# Side-chain substitutions in a minibinder against HARBI1

The target was the putative nuclease HARBI1 from Dendroctonus ponderosae.

Target sequence: MFECNDSSSSSDEELFAVFVERQKQKKEHFLEETIFKYTDLQFLENFRVSREVAEFIAKRFEESEYFFKQSGEFGKLSGYFYTVVFLWFAGHEAASYRDVADRFRIAISTLRKIVQRMTYFLSNLAPEIITWPTSDERRRIRSQFSLNGFPGVVGVIDGSHVRIDKPSEDPDCYLNRNGFYSLQFQIVCDHRGKIRDVIIGFPGSVHDSRVFRASPLSENLIAKCGGNYILGDSDYPCLKNLLTPYKDLGNLTRAQQRYNAKLSETRSIIEHCFGILKQKFTQLNHLKLRGDHDLANFIRACCVLHNLALEDNFPTLENIELQQSRESIRQEHSYDIQVEELEDDRDGAEMRNHIANLLFSG

Starting binder sequence: MSERVRIDHKVRDRAKEMLHKEFRELEKLKIKGKYIVSVVVEADDGRYYRVKMEYFYTDQGFGNAALFIRLIKDPAEINRR

A model of the two together, with the target as the first chain:
Amino acid sequence: MFECNDSSSSSDEELFAVFVERQKQKKEHFLEETIFKYTDLQFLENFRVSREVAEFIAKRFEESEYFFKQSGEFGKLSGYFYTVVFLWFAGHEAASYRDVADRFRIAISTLRKIVQRMTYFLSNLAPEIITWPTSDERRRIRSQFSLNGFPGVVGVIDGSHVRIDKPSEDPDCYLNRNGFYSLQFQIVCDHRGKIRDVIIGFPGSVHDSRVFRASPLSENLIAKCGGNYILGDSDYPCLKNLLTPYKDLGNLTRAQQRYNAKLSETRSIIEHCFGILKQKFTQLNHLKLRGDHDLANFIRACCVLHNLALEDNFPTLENIELQQSRESIRQEHSYDIQVEELEDDRDGAEMRNHIANLLFSG
Amino acid sequence: MSERVRIDHKVRDRAKEMLHKEFRELEKLKIKGKYIVSVVVEADDGRYYRVKMEYFYTDQGFGNAALFIRLIKDPAEINRR
């Protein structure tokens, strides 16, 4: 490993080759003295994904257009190094660019390059990693939600805000009702908290129901749900394929109250999903990248990472329920103001009534 | 706010039109890929915004969209496609 070349020091080319090999060995030694010595738990705590997931990412990155195989002078940074630097950055919001660069012994300009290339690489994996469930997968999803008391569910929908610095152009568009600048994103997740669809980039002032209505999901909902439905909160319109709570004006029937309670319980998985996502990738608590393209792509990259991390340790339904009951406390939703306008339709209201009666009668 | 309503309405209507058109073409040809739709939206205050929607088409249909909104400062740009 730390081997001097036996005869390579006899010419300028051989001396240069020895120097280059020693520089490569110093980089590998740094990894060996730091990251490779982590236990699997220490790695997960620092990088938010398993070693296996990090290795998968690194391999795919090296095969991508974002990893320049021909770097003028130096191909000294492996795809694995890019990956662990990016993962550490994503998980440590409090660290400045200088802090991260110093930790990994690289220039700040190199760190900026790593963050940008990895962001776009991961974000463009979305069509492979964030996939709408097939008919067979929807059947399994429905079965699992039905075991927990809500039949016909193929997913849960909700949005979340990502705090950003004040934009230089049109900042009022990004100012949300809680008084900070943000971008919004909306996901659909399944019973395991796997993200199945995402839309990103809506300014923080945009109302949640309008995010949904602008999304491709809203236009394809019938085809995607196949006679079944996703669950939303009161911020969404009640539609045949999107069920929401009854509005509680103090006059709900017992069936409606039970429906609302069961819907809230069933939807808790998405609150857990957002909580884990932001706990793992703390940059999502205040994202300071410049430009709306980098901001949106970074959020999508984190959604991709979330799904990749689930493949290593997919929780059973029992594990999800236990985690939800213990960890479902931080609702991003508590900072969202109530929806002023609800645009239900007749078929949605009829489906909701049908399910409410079904749940009540047993 | 009426500005939020107008932006959302125009984005939804243009996205719907473009998705329908692209869906018909892609379904017939089975061309998967990344697509960008760009429209110009007039806000209630008379300012113009370029709204771009990026999305993917896969075997499972359209998804994983990203939205970008930019104020148009150059009047000549308003009529560009």

All structures and binding effects described here were predicted by computation, and none were measured.

## 1. F62Y

The first variant added a hydroxyl to binder F62, a loop residue whose backbone hydrogen-bonded to target K224. Predicted affinity decreased sharply relative to the starting design, which remained the current lead. No reliable binding mode emerged. Tyrosine could have made the same backbone bond, so the cost may have come from placing a polar group where it lacked a partner.

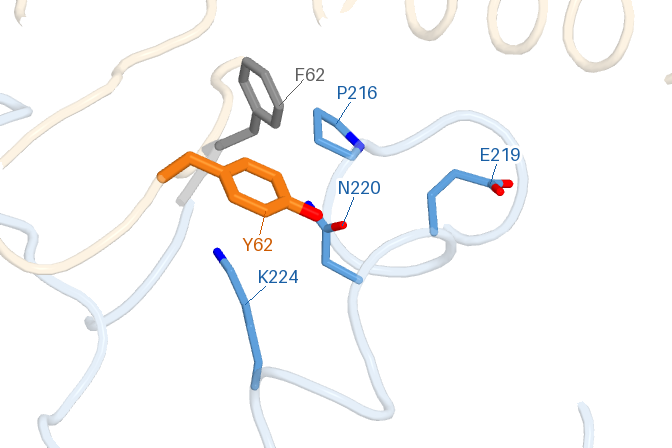
F62Y is overlaid on the starting pose near target P216, E219, N220 and K224, with the old side chain gray, the new one orange and target residues blue. These views use one predicted model apiece and draw its polar contacts as dashes; the text follows the consensus of the predictions, so the two can differ.

## 2. F56R

On the binder's second strand, F56 rested against target P127 and R300. With F56R, the binder was predicted to bind far more weakly, and the substitution was dropped. The complex could not be modelled with confidence, but arginine probably gave up a good ring contact while bringing positive charge next to R300.

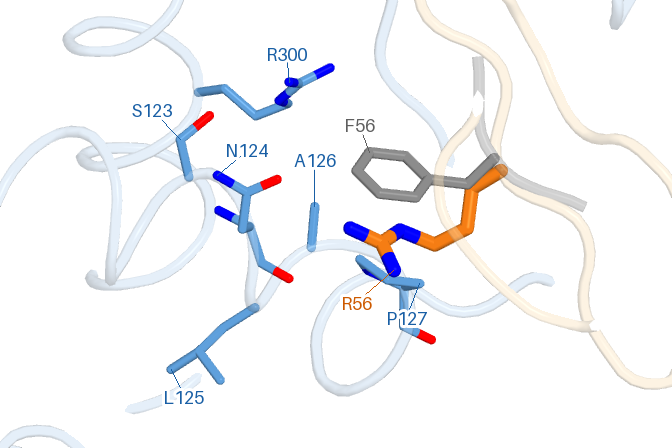
F56R is shown on the starting pose beside target N124, P127 and R300.

## 3. M53F

M53F replaced a methionine on the same strand that lay against target P216. Predicted affinity was much lower, so methionine stayed. The variant had no dependable pose; a rigid ring may have been unable to fit a space that suited a flexible chain.

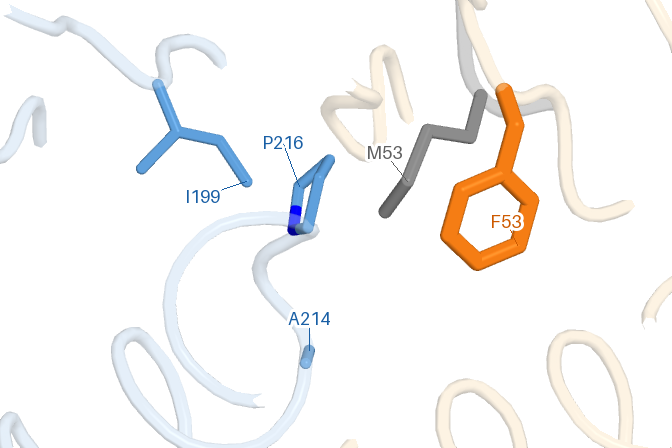
M53F is superimposed on the starting pose with target I199, A214 and P216.

## 4. A65Q

Binder A65, on the third strand, paired its backbone with target V198 and I200 and nestled against I199 and P216. Changing it to glutamine greatly decreased predicted affinity, leaving the current lead unchanged. The binder's placement became uncertain. A long polar side chain likely crowded this nonpolar spot and disturbed the strand pairing.

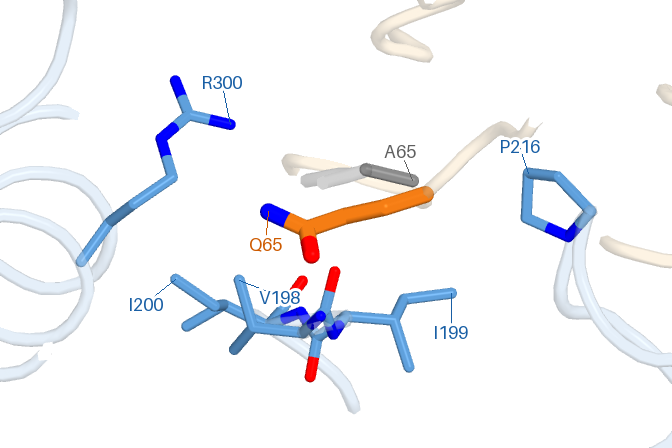
A65Q is laid onto the starting pose among target V198, I199, I200 and P216.

## 5. K16T

In the binder's first helix, K16 only grazed target E219. The K16T variant was predicted to bind more tightly and became the current lead.

T16 settled against target A214, and salt bridges appeared from binder D13 to target R210 and from binder R24 to target E219. Binder N64 lost a hydrogen bond to the backbone of target V198. The shorter side chain plausibly let the helix sit closer, bringing its charged residues within reach of partners.

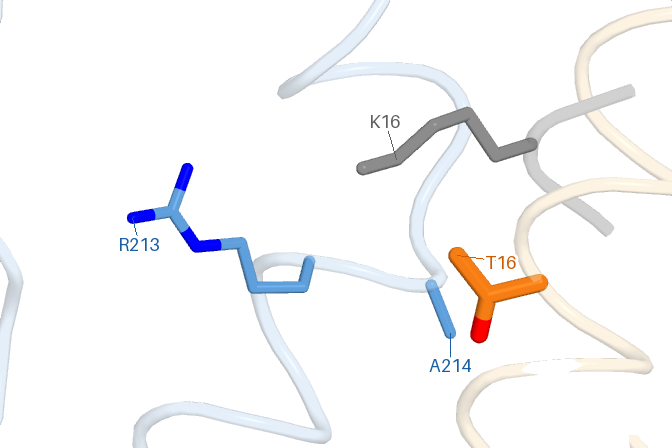
K16T is shown near target R213 and A214, with the previous binder laid onto the new pose.

## 6. Q60D, L71I and K73G

This variant combined Q60D, L71I and K73G. In the current lead, loop residue Q60 leaned on target W132, third-strand L71 met target D170 through packing and a backbone hydrogen bond, and loop residue K73 brushed target E169.

Predicted affinity was far lower, and none of the substitutions was kept. No credible complex was obtained. Added negative charge, altered branching or a looser loop could each have contributed, but their effects could not be separated.

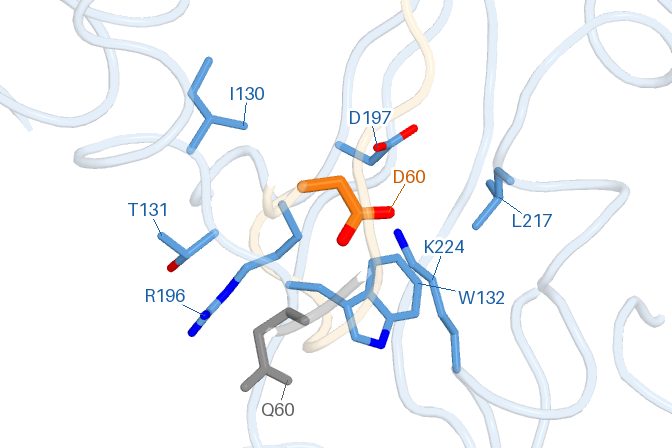
Q60D is overlaid on the current lead's pose near target I130, W132, D197 and K224.

## 7. A66L

A66L enlarged a third-strand alanine that made only glancing contact with target I200, A296 and R300. The variant was predicted to bind much more weakly and was set aside. It gave no trustworthy pose, and the alanine's contacts did not explain why leucine fared poorly in this background.

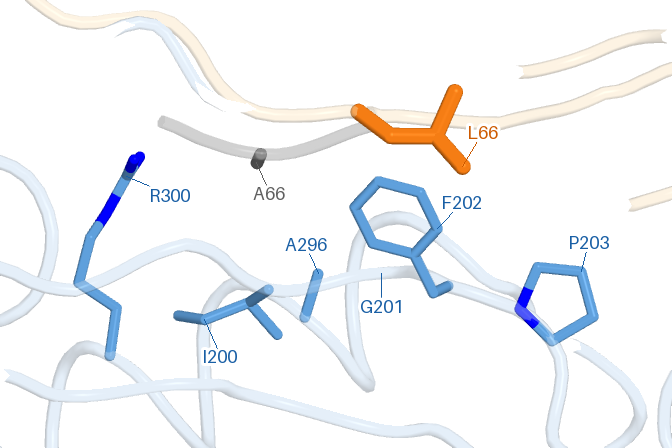
A66L is placed on the current lead's pose beside target I200, A296 and R300.

## 8. E54K

Binder E54, on the second strand, formed a salt bridge with target R300. Reversing its charge with E54K caused a large decrease in predicted affinity, so glutamate was retained. The new contacts could not be established, though replacing attraction with repulsion beside R300 was a likely cause.

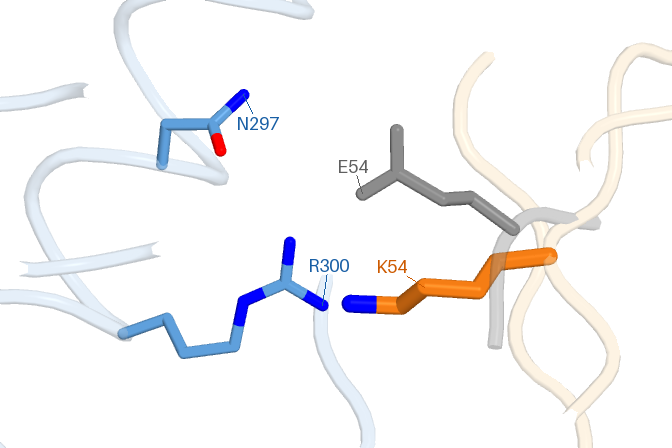
E54K is superimposed on the current lead's pose with target N297 and R300.

## 9. D8M

D8M changed a first-helix aspartate that had no consistent contact with the target. Predicted affinity increased, and this variant, which also carried K16T, became the current lead.

M8 lay against target C173. Nearby, binder R4 gained a salt bridge to target D170, binder V5 met target D172, and binder H9 hydrogen-bonded to target S205. In exchange, the binder gave up I7's contact with C173, E54's salt bridge to R300 and N64's backbone pairing with V198. Swapping a carboxylate for a flexible nonpolar chain probably helped seat the start of the helix, outweighing those losses.

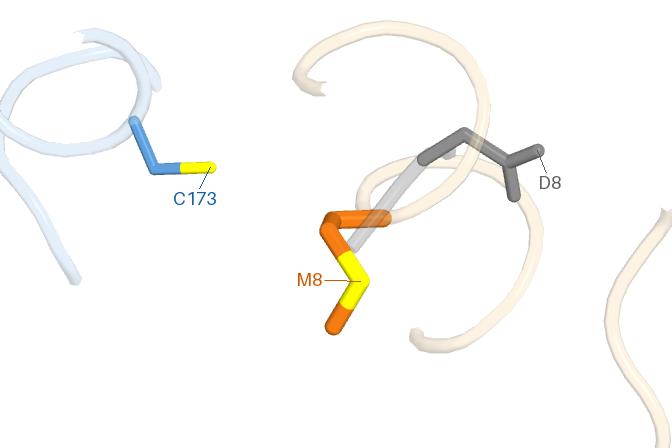
D8M is shown beside target C173, with the previous binder laid onto the new pose.

## 10. L67F

On the third strand, binder L67 paired its backbone with target I200 and touched F202. L67F left predicted affinity essentially unchanged and was not adopted. Phenylalanine preserved those interactions, while binder H9 lost its hydrogen bond to target S205 and binder R12 lost contact with F202. Either hydrophobic side chain seemed adequate here.

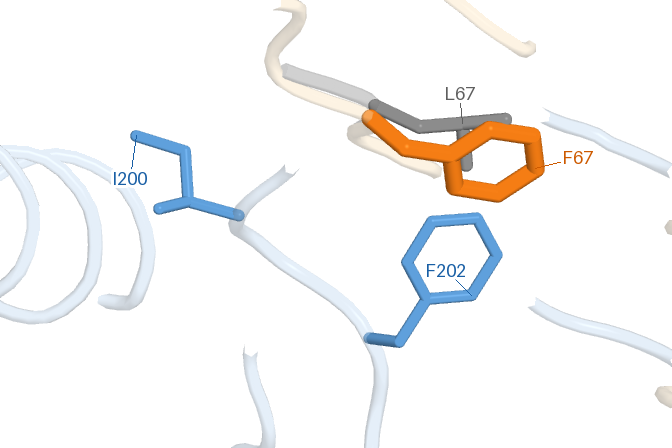
L67F is shown with target I200 and F202.

## 11. F68D

The neighboring binder residue, F68, covered D292, H293 and A296 on a target helix. With aspartate in its place, the binder was predicted to bind far more weakly, and the current lead stood. No convincing arrangement was found. F68D presumably removed a broad packing surface and set a negative charge against D292.

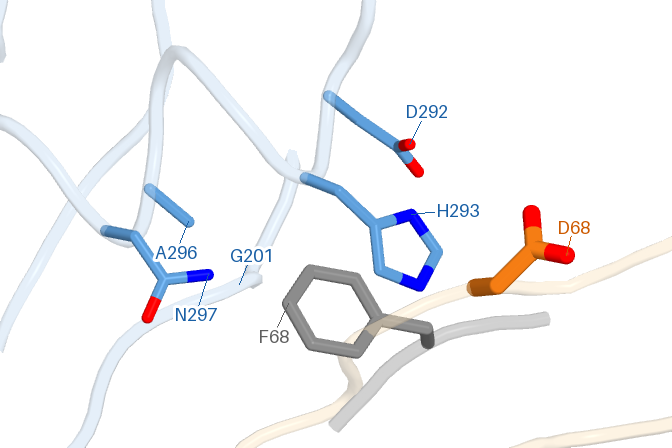
F68D is overlaid on the current lead's pose near target D292, H293 and A296.

## 12. R12F

R12F replaced a first-helix arginine that stretched across target F202, P203 and V206. Predicted affinity stayed about level, so the current lead was kept.

F12 still touched P203 and V206. Binder M8 gained contact with target D170, and binder H9 pressed against target S205 and hydrogen-bonded to its backbone. Meanwhile, binder N64 lost a hydrogen bond to target V198, and binder A66 lost its packing against target I200. These shifts may have cancelled, and the arginine's charge appeared dispensable.

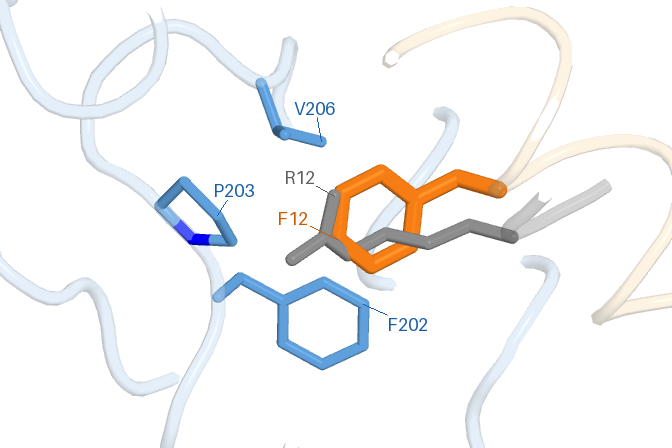
R12F is shown beside target F202, P203 and V206.

## 13. R12I, A66L and L67F

Here R12I in the helix accompanied A66L and L67F in the third strand. Beforehand, R12 contacted target F202, P203 and V206, A66 rested on target I200, and L67 touched F202 while pairing with the I200 backbone. Predicted affinity was higher, making this variant the current lead.

I12 now lay against target R210, L66 reached across I200, A296 and R300, and F67 kept the backbone pairing while covering G201 and F202. Binder M8 added contacts with target D170 and P203, as did binder H9 with target S205. Hydrogen bonds were lost from binder H20 to target E219 and from binder N64 to target D197 and V198.

Fuller hydrophobic packing may explain the gain, but no single substitution could be credited. L67F alone had been neutral, and A66L alone had sharply lowered predicted affinity before D8M was present. Leucine's effect thus appeared to depend on its surroundings, whether D8M, the accompanying substitutions or both.

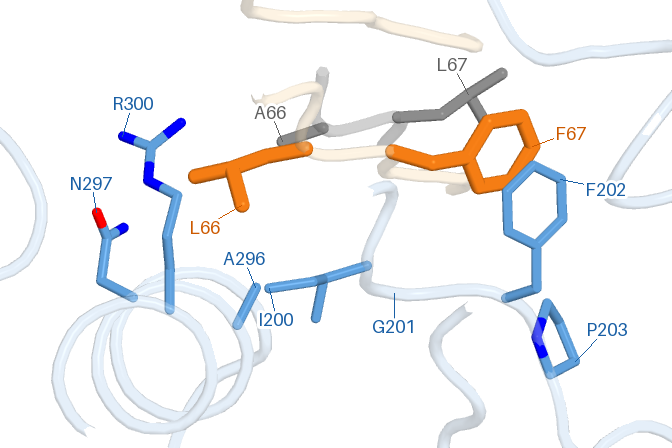
L67F and A66L are shown among target I200, G201, F202, A296 and R300.

## 14. F23Y

F23Y added a hydroxyl to a first-helix ring that sat against target P216, E219 and N220. The variant was predicted to bind about as tightly as the current lead and did not replace it. Y23 retained P216 and E219 but not N220, and binder Y55 gained contact with P216. The hydroxyl was probably tolerated because this patch was partly polar.

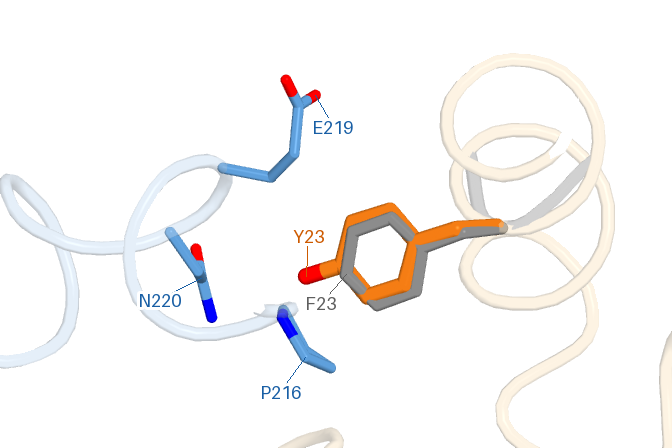
F23Y is shown with target P216, E219 and N220.

## The resulting design

The best design overall was variant 13, carrying D8M, R12I, K16T, A66L and L67F. It was predicted to bind far more tightly than the starting design, with a confidently modelled interface.

Final binder sequence: MSERVRIMHKVIDRATEMLHKEFRELEKLKIKGKYIVSVVVEADDGRYYRVKMEYFYTDQGFGNALFFIRLIKDPAEINRR

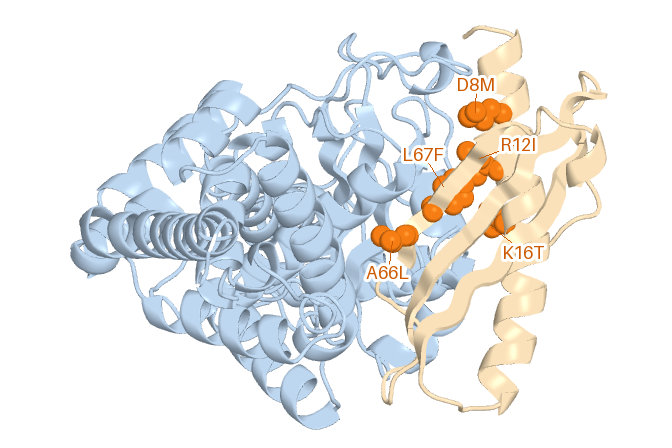
The whole final complex is shown with the target pale blue, the binder pale orange and the side chains that differ from the start as orange spheres.

## What this target wants from a binder

The predictions favored a binder strand paired with the target backbone at V198 and I200, surrounded by fitted nonpolar side chains. On the binder, that meant a small alanine at 65, a flexible methionine at 53, phenylalanines at 56, 62 and 68, and leucine or phenylalanine at 67. Leucine at 66 was favored only in the design that also had M8, I12 and F67.

Along the binder's helix, the predictions favored nonpolar methionine at 8 against target C173 and compact threonine at 16 against target A214. These came with salt bridges from binder R4, D13 and R24 to target D170, R210 and E219, respectively. Binder position 12 did not need a charge, and position 23 accepted phenylalanine or tyrosine.

The predictions argued against positive charge at binder 54 or 56 near target R300, and against negative charge at binder 68 near target D292. They also disfavored the bulkier replacements tried at 53, 62 and 65, even when the addition was only a hydroxyl.